Client: The target is a TfoX N-terminal domain-containing protein from Rhodobacterales: MPHNPDMAKQMRQDLGDLEGLTEQKMFGGLCYLHHGNMIGGVGPKGALYRTGKGALARALTLPGTTQMEMGGRKMGGFARLSNDAFADETTRLALTRMALDFVTTLPPKAPRS

The starting nanobody, numbered sequentially along its chain, is: QVQLQESGGGLVQAGGSLRLSCAASGSIFRTYAMGWYRQAPGKEREFVAGITTSGSTDYADSVKGRFTISRDNDTVYLQMNSLKPEDTAVYYCAALRLFPDLGFPIDVYWGQGTQVTVSS

Here is the predicted structure of the unmutated complex.
């Protein structure tokens, strides 16, 4: 199930000139990381932003956002944005800011031994 | 903790074949997708191949048609055919916890790596 390449390009543009930015593509999805910590990604059914638990409630007030679920259980710290709502620049940039504010406070991932 | 142990690396001439194996501890294969990544000197680690718990596979474009990922009860394999010098790298087994509907990992747990060297 491939992601929408236009959405991936837009997310990359929204992130701007971020030091330590890398991407990872697999299984039809693409995600962006800051020093190994996931910021967000694009899959076939929408986008995901790692807002952290502190910003999640604010993120969920935005139109077209929902809380991430795994196995029918809600996950903290992640907001999904529907394909349709991704077109709204205001919502998209707000989620981007929340994710960057959270993820840039995280330590870089440790090297593998 | 997830523990992964790779084997099967070595030196091979271009056009040759190698088969990598990765043994995992516990019930890893029931709950995690598995993958192979590689890292050449001076380059970033890159995805090579992955296999989900349901048996769906994915491959980097550079290895499609030459590499095959497979799994059994406690081991994941990477069959590497028609090897080229640009395939030279340290190959890492990985256990992958994937986001639903998004196809990319939440968590990646790495093995220690096995060297593959392809001479011309």
């Amino acid at each position: 199930m491939p992601h929408n390449p236009d959405m991936a390009k837009q997310m990359r543009q929204d992130l701007g000139d971020l030091e330590g930015l890398t991407e990872q593509k697999m299984f039809g999805g693409l995600c962006y990381l800051h020093h190994g910590n996931m910021i967000g990604g694009v899959g076939p059914k929408g986008a995901l932003y790692r807002t952290g638990k502190g910003a999640l409630a604010r993120a969920l007030t935005l139109p077209g956002t929902t809380q991430m679920e795994m196995g029918g259980r809600k996950m903290g710290g992640f907001a999904r944005l529907s394909n349709d709502a991704f077109a709204d620049e205001t919502t998209r940039l707000a989620l981007t800011r929340m994710a960057l504010d959270f993820v840039t406070t995280l330590p870089p991932k440790a090297p593998r031994s | 903790q997830v523990q992964l142990q790779e084997s099967g690396g070595g030196l091979v001439q271009a056009g040759g074949s190698l088969r990598l194996s990765c043994a995992a501890s516990g019930s890893i294969f029931r709950t995690y997708a598995m993958g192979w990544y590689r890292q050449a000197p001076g380059k970033e680690r890159e995805f090579v191949a992955g296999i989900t718990t349901s048996g769906s596979t994915d491959y980097a474009d550079s290895v499609k048609g030459r590499f095959t990922i497979s799994r059994d009860n406690d081991t994941v394999y990477l069959q590497m055919n028609s090897l080229k010098p640009e395939d030279t790298a340290v190959y890492y087994c990985a256990a992958l916890r994937l986001f639903p509907d998004l196809g990319f990992p939440i968590d990646v747990y790495w093995g220690q790596g096995t060297q593959v060297t392809v001479s011309s």

Consultant: All structures and outcomes here are computed predictions about the interface, not measurements.

Client: Does changing the binder's Phe104 to Asn, in CDR3, damage the interface?

Consultant: Yes, predicted binding suffers. Neither version can be placed reliably on the target, so contacts offer no explanation. The starting design remains the baseline.

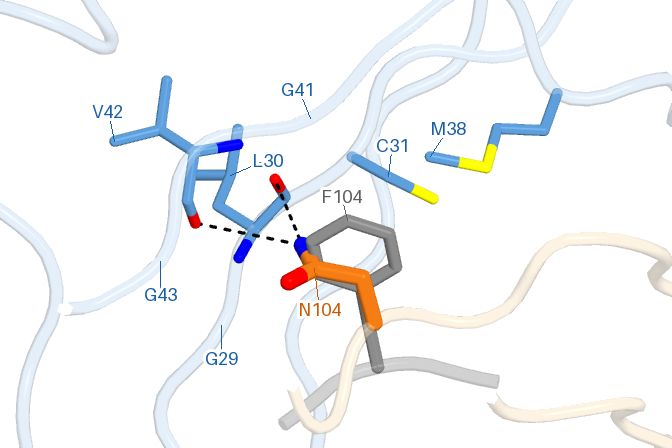
Binder Phe104 (gray) to Asn (orange), with target residues including Cys31, Met38 and Val42 in blue. The close-ups each come from a single predicted structure, whose polar contacts are dashed; the text goes by what most predictions agree on, which may be fewer bonds.

Client: Do Leu98 to Tyr and Asp101 to Tyr, both in CDR3, impair binding?

Consultant: Yes, modelled binding is impaired. There is still no dependable pose to interpret, and both substitutions are dropped.

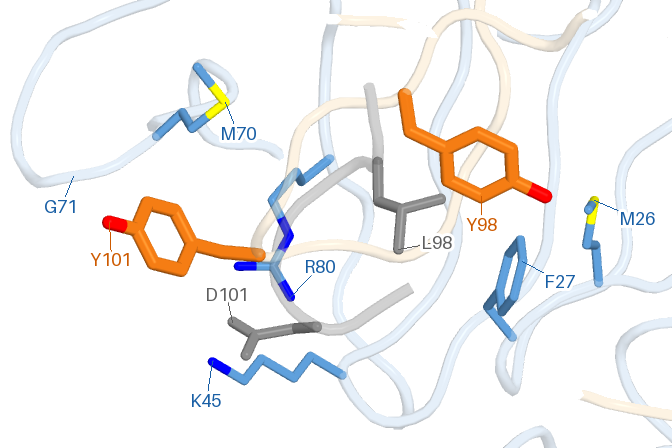
Leu98 to Tyr and Asp101 to Tyr, with target Phe27, Lys45 and Met70.

Client: How is binding affected by Gly50 to Lys in CDR2, with Phe99 to Leu and Leu102 to Ile in CDR3?

Consultant: Negatively, in the prediction. The placement remains uncertain and no single substitution can be blamed. The baseline stands.

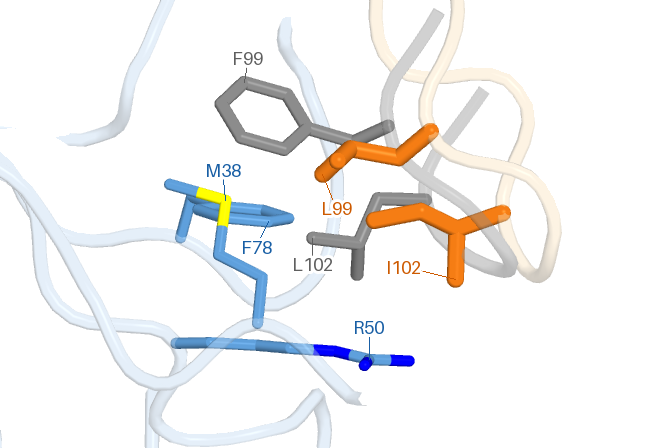
Phe99 to Leu and Leu102 to Ile, the old binder overlaid on the new pose, with target Met38, Arg50 and Phe78.

Client: Gly50 to Asn with Phe104 to Trp: good idea or bad?

Consultant: Bad; expected binding drops. This mutant also lacks a trustworthy pose that could show why, and it is set aside.

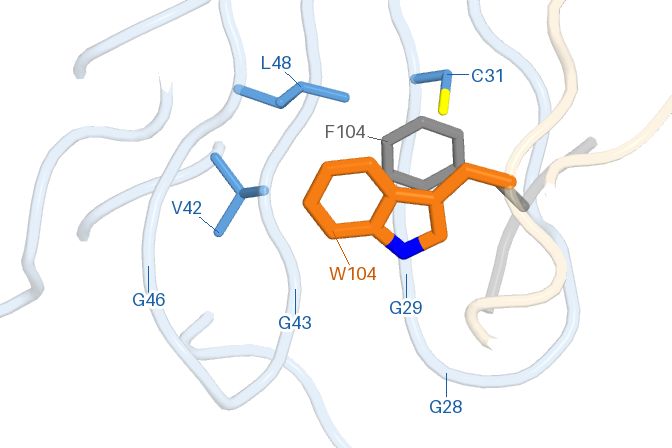
Phe104 to Trp, with target Cys31, Val42 and Leu48.

Client: Would Phe104 to Leu make a stronger or weaker candidate?

Consultant: Stronger, by prediction, and it becomes the baseline. A credible pose appears, with Leu104 against the target's Gly29, Cys31, Gly41, Val42 and Leu48. This largely nonpolar patch seems to suit a medium aliphatic side chain better than an aromatic ring or a polar amide.

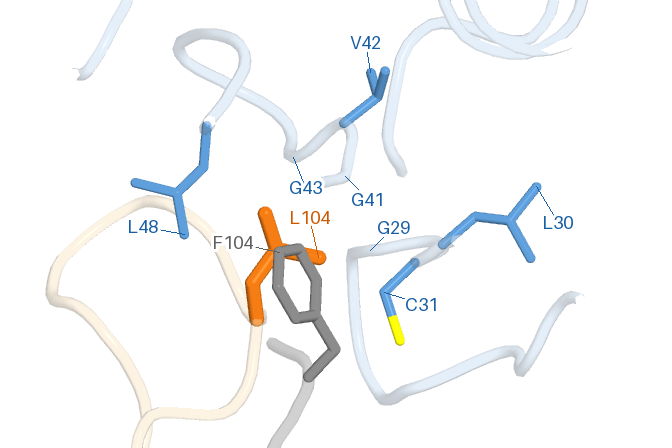
Phe104 to Leu, with target Gly29, Cys31, Gly41, Val42 and Leu48.

Client: Does the neighboring Pro105 to Ile damage the interface?

Consultant: Yes, computed binding suffers, so proline stays. It rests against the target's Met26 and Met38, whereas the mutant has no reliable pose. Isoleucine, branched close to the backbone, may fit this part of the loop poorly.

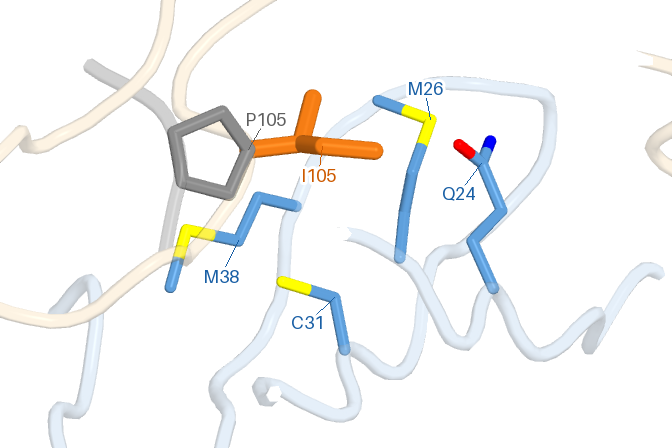
Pro105 to Ile, with target Gln24, Met26 and Met38.

Client: Does Ile51 to Tyr, in CDR2, impair binding?

Consultant: No, predicted binding is left about the same. Either side chain only grazes the target's Phe27, so the ring apparently adds little. The baseline keeps isoleucine.

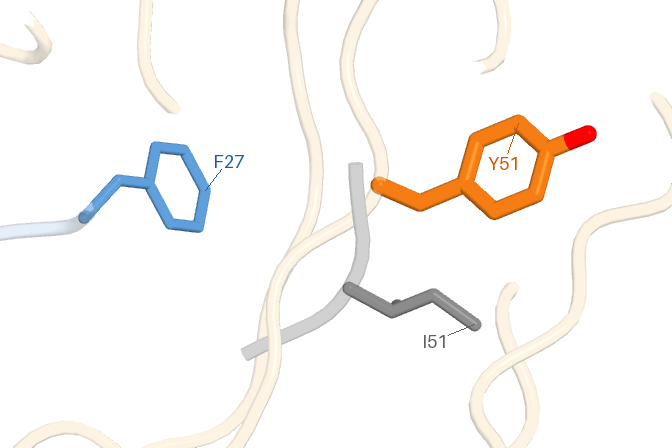
Ile51 to Tyr, with target Phe27.

Client: How is binding affected by Leu96 to Arg, Phe99 to Leu and Asp101 to Ser, all in CDR3?

Consultant: Very negatively, as modelled, and none is kept. In the baseline, Leu96 meets target Phe27, Asp101 meets target Lys45, and Phe99 nestles among target Leu48, Met68, Met75 and Phe78. The mutant cannot be placed with confidence. Lost hydrophobic packing is a plausible cause, but the three effects cannot be separated.

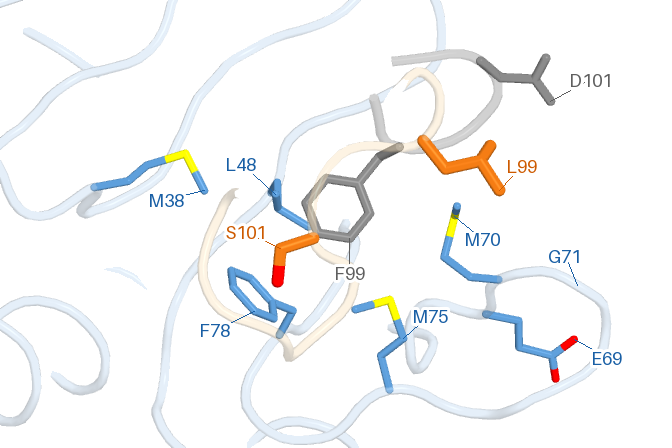
Phe99 to Leu and Asp101 to Ser, the mutant overlaid on the earlier pose, with target Leu48, Met75 and Phe78.

Client: Pro100 to Tyr, in CDR3: good idea or bad?

Consultant: Bad; predicted binding drops, and the baseline stands. Proline lies against the target's Met70, while tyrosine leaves the pose uncertain. Proline's rigidity may help shape the loop.

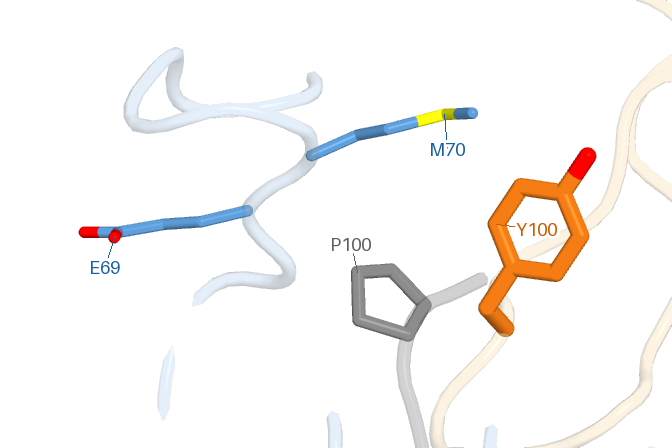
Pro100 to Tyr, with target Glu69 and Met70.

Client: Would Thr52 to Leu in CDR2, with Leu104 to Ile and Pro105 to Leu, be stronger or weaker?

Consultant: Stronger, the prediction suggests, and all three enter the baseline. Leu52 keeps threonine's contact with target Phe27. Ile104 retains target Gly41, Val42 and Leu48, trading Gly29 and Cys31 for Gly43. Leu105 retains target Met26 and trades Met38 for Gln24, so proline is not essential there.

Elsewhere, binder Phe47 reaches target Met26, binder Asp58 hydrogen-bonds to the backbone of target Phe27, and binder Asp107 forms a salt bridge with target Lys109. The binder's Phe99, Pro100 and Asp101 lose target Phe78, Met70 and Lys45, respectively. The gains seem to outweigh the losses, though no substitution earns the credit alone.

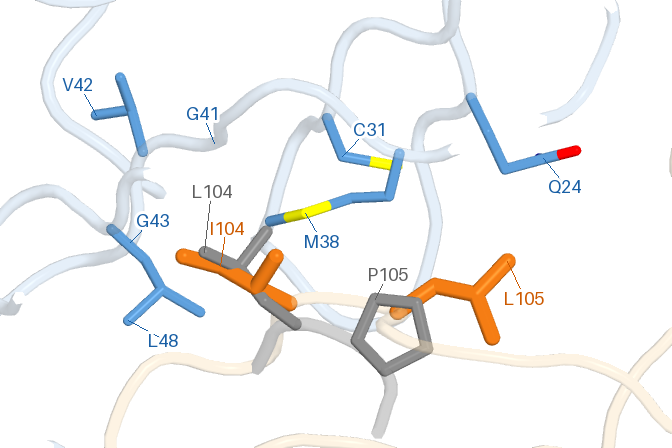
Leu104 to Ile and Pro105 to Leu, with target Gln24, Val42, Gly43 and Leu48.

Client: Does Ser56 to Arg in CDR2, with Leu98 to Ile, damage the interface?

Consultant: No, the pair is expected to benefit binding and joins the baseline. Ser56 only brushes target Phe27, and Leu98 skims target Phe27 and Met70. Both replacements press against Phe27, and Ile98 also meets target Met26. Enclosing these nonpolar side chains more fully probably helps.

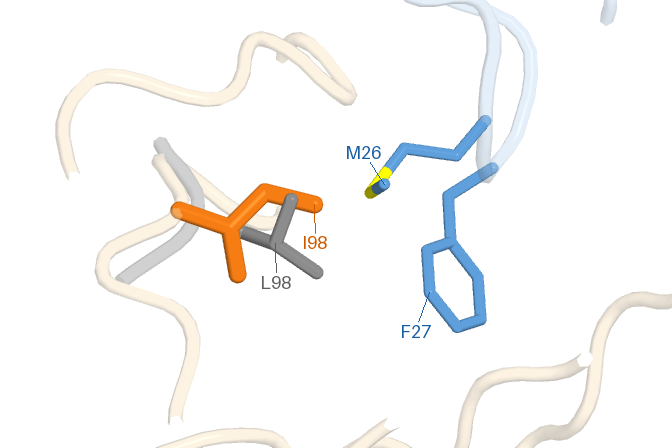
Leu98 to Ile, with target Met26 and Phe27.

Client: Do Asp58 to Glu, in CDR2, and Leu102 to Phe impair binding?

Consultant: Yes, computed binding is impaired, and neither is kept. Glu58 preserves the hydrogen bond to target Phe27 and adds Met26. Phe102 keeps leucine's contacts with target Lys45, Met68 and Arg80, adding Gly43 and Gly46. However, binder Asp101 loses a salt bridge to target Arg80, binder Gly103 loses a backbone hydrogen bond to target Gly29, and binder Ile104 leaves target Gly43. These mixed changes do not settle the cause.

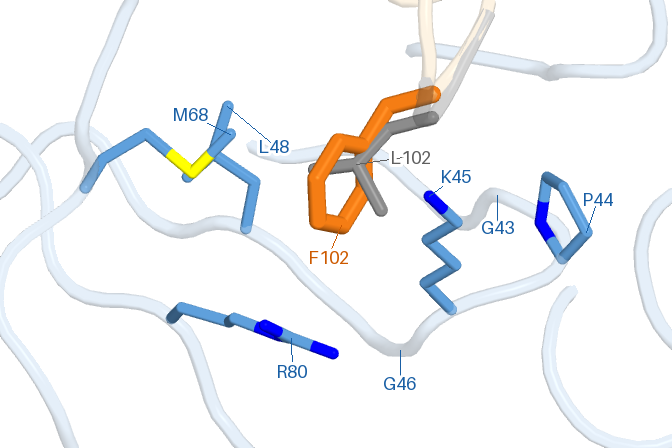
Leu102 to Phe, with target Lys45, Gly46, Met68 and Arg80.

Client: How is binding affected by Arg97 to Phe and Ile104 to Lys, in CDR3?

Consultant: Predicted binding falls sharply, so the baseline stays. Arg97 hardly reaches target Met75, while Ile104 sits against target Gly41, Val42, Gly43 and Leu48. The mutant has no dependable pose. Burying lysine's charge in that patch is a likely cost, although Phe97 may contribute.

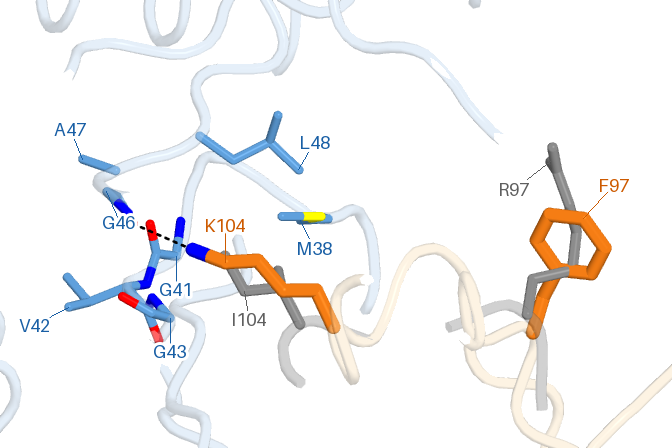
Ile104 to Lys and Arg97 to Phe, with target Met38, Val42 and Leu48.

Client: Asp107 to Phe, in CDR3: good idea or bad?

Consultant: Bad; modelled binding drops, and aspartate stays. Its salt bridge with target Lys109 gives way to a glancing contact, suggesting that the charge matters. The binder's Gly103 also loses its hydrogen bond to target Gly29, and its Ile104 loses target Gly43.

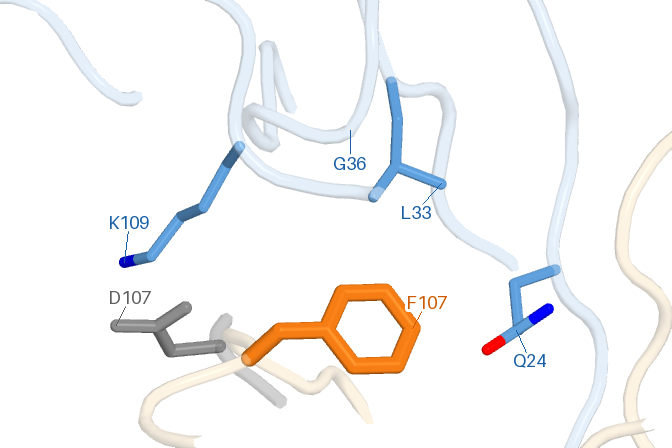
Asp107 to Phe, with target Leu33, Gly36 and Lys109.

Client: Would Leu102 to Trp be a stronger or weaker candidate?

Consultant: Stronger, as predicted, and it becomes the baseline. Tryptophan keeps target Lys45, Met68 and Arg80 and extends over Gly46, Ala47 and Leu48. Binder Asp101 switches its salt bridge from target Arg80 to Lys45, and binder Ile104 trades target Gly43 for Met38. The bond from binder Gly103 to target Gly29 goes again, so it appears dispensable.

The broad indole ring probably covers this surface better than leucine. The earlier Phe102 does not reach Ala47 or Leu48, but it comes paired with Glu58, which clouds the comparison.

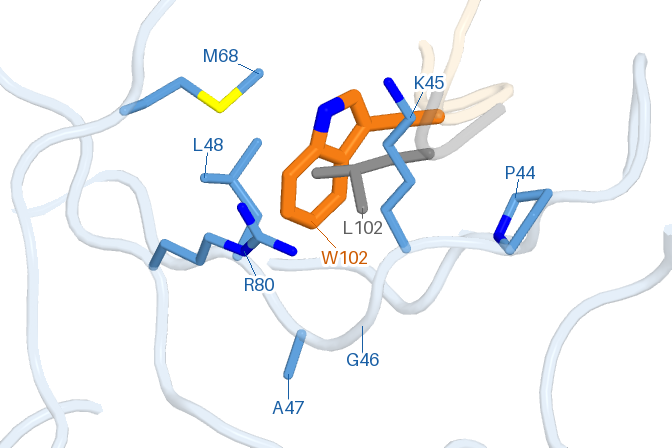
Leu102 to Trp, with target Lys45, Ala47, Leu48, Met68 and Arg80.

Client: Do Asp101 to Glu and Val108 to Ile, in CDR3, damage the interface?

Consultant: No, binding is expected to hold, and the baseline is unchanged. Glutamate makes the same salt bridge with target Lys45. Position 108 stays peripheral, with valine brushing target Gly36 and Lys109, and isoleucine only Lys109.

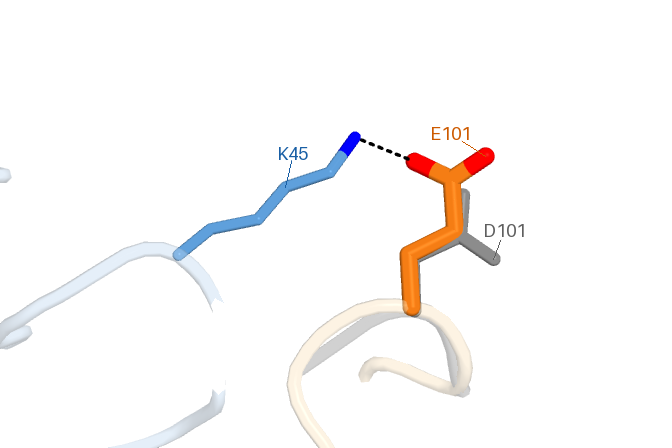
Asp101 to Glu, with target Lys45.

Client: Does Ile28 to Thr, in CDR1, impair binding?

Consultant: No, predicted binding is essentially intact. Neither residue makes lasting contact with the target, and the baseline keeps isoleucine.

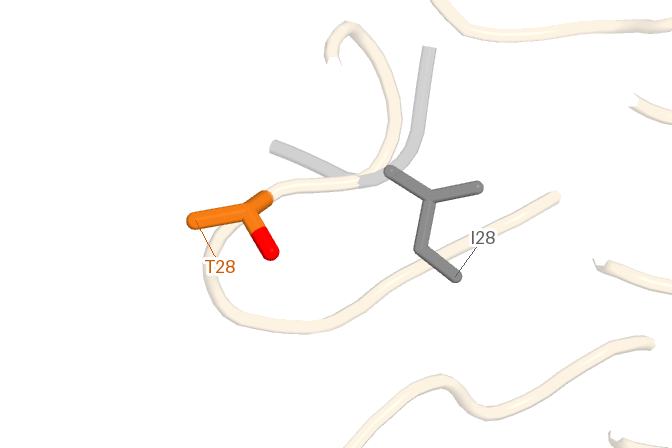
Ile28 to Thr, with no target residue near enough to show.

Client: Which design comes out best overall?

Consultant: The one carrying Thr52 to Leu, Ser56 to Arg, Leu98 to Ile, Leu102 to Trp, Phe104 to Ile and Pro105 to Leu. It is predicted to bind far better than the start, with a confidently modelled interface: QVQLQESGGGLVQAGGSLRLSCAASGSIFRTYAMGWYRQAPGKEREFVAGILTSGRTDYADSVKGRFTISRDNDTVYLQMNSLKPEDTAVYYCAALRIFPDWGILIDVYWGQGTQVTVSS

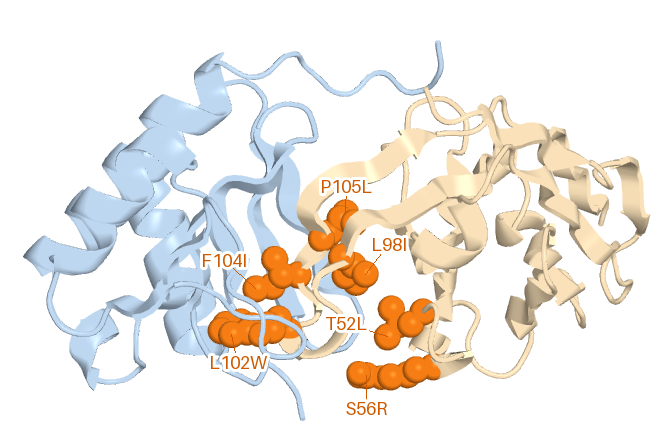
The final complex, with the target pale blue, the binder pale orange and the substituted side chains as orange spheres.

Client: What does this target want from a binder?

Consultant: The predictions favor a largely hydrophobic CDR3. That means leucine or isoleucine at 104 against target Gly41, Val42 and Leu48, tryptophan at 102 across target Lys45 to Leu48, and phenylalanine at 99 among target Met68, Met70, Met75 and Phe78. The target's Met26 and Phe27 are surrounded by the binder's Phe47, Leu52, Arg56, Leu96, Ile98 and Leu105, though their individual contributions, like that of Phe99, are not isolated.

They also favor acidic side chains at 101, facing target Lys45, and at 107, facing target Arg50 and Lys109. Hydrogen bonds join binder Tyr37 to target Gln24, binder Asp58 to the backbone of target Phe27, and the backbones of binder Ile106 and target Met38.

They disfavor polar or aromatic residues at 104, and probably charged ones, along with isoleucine at 105, tyrosine at 100 and phenylalanine at 107. The substitutions at 28, 51 and 108, which have little or no contact with the target, bring no predicted gain.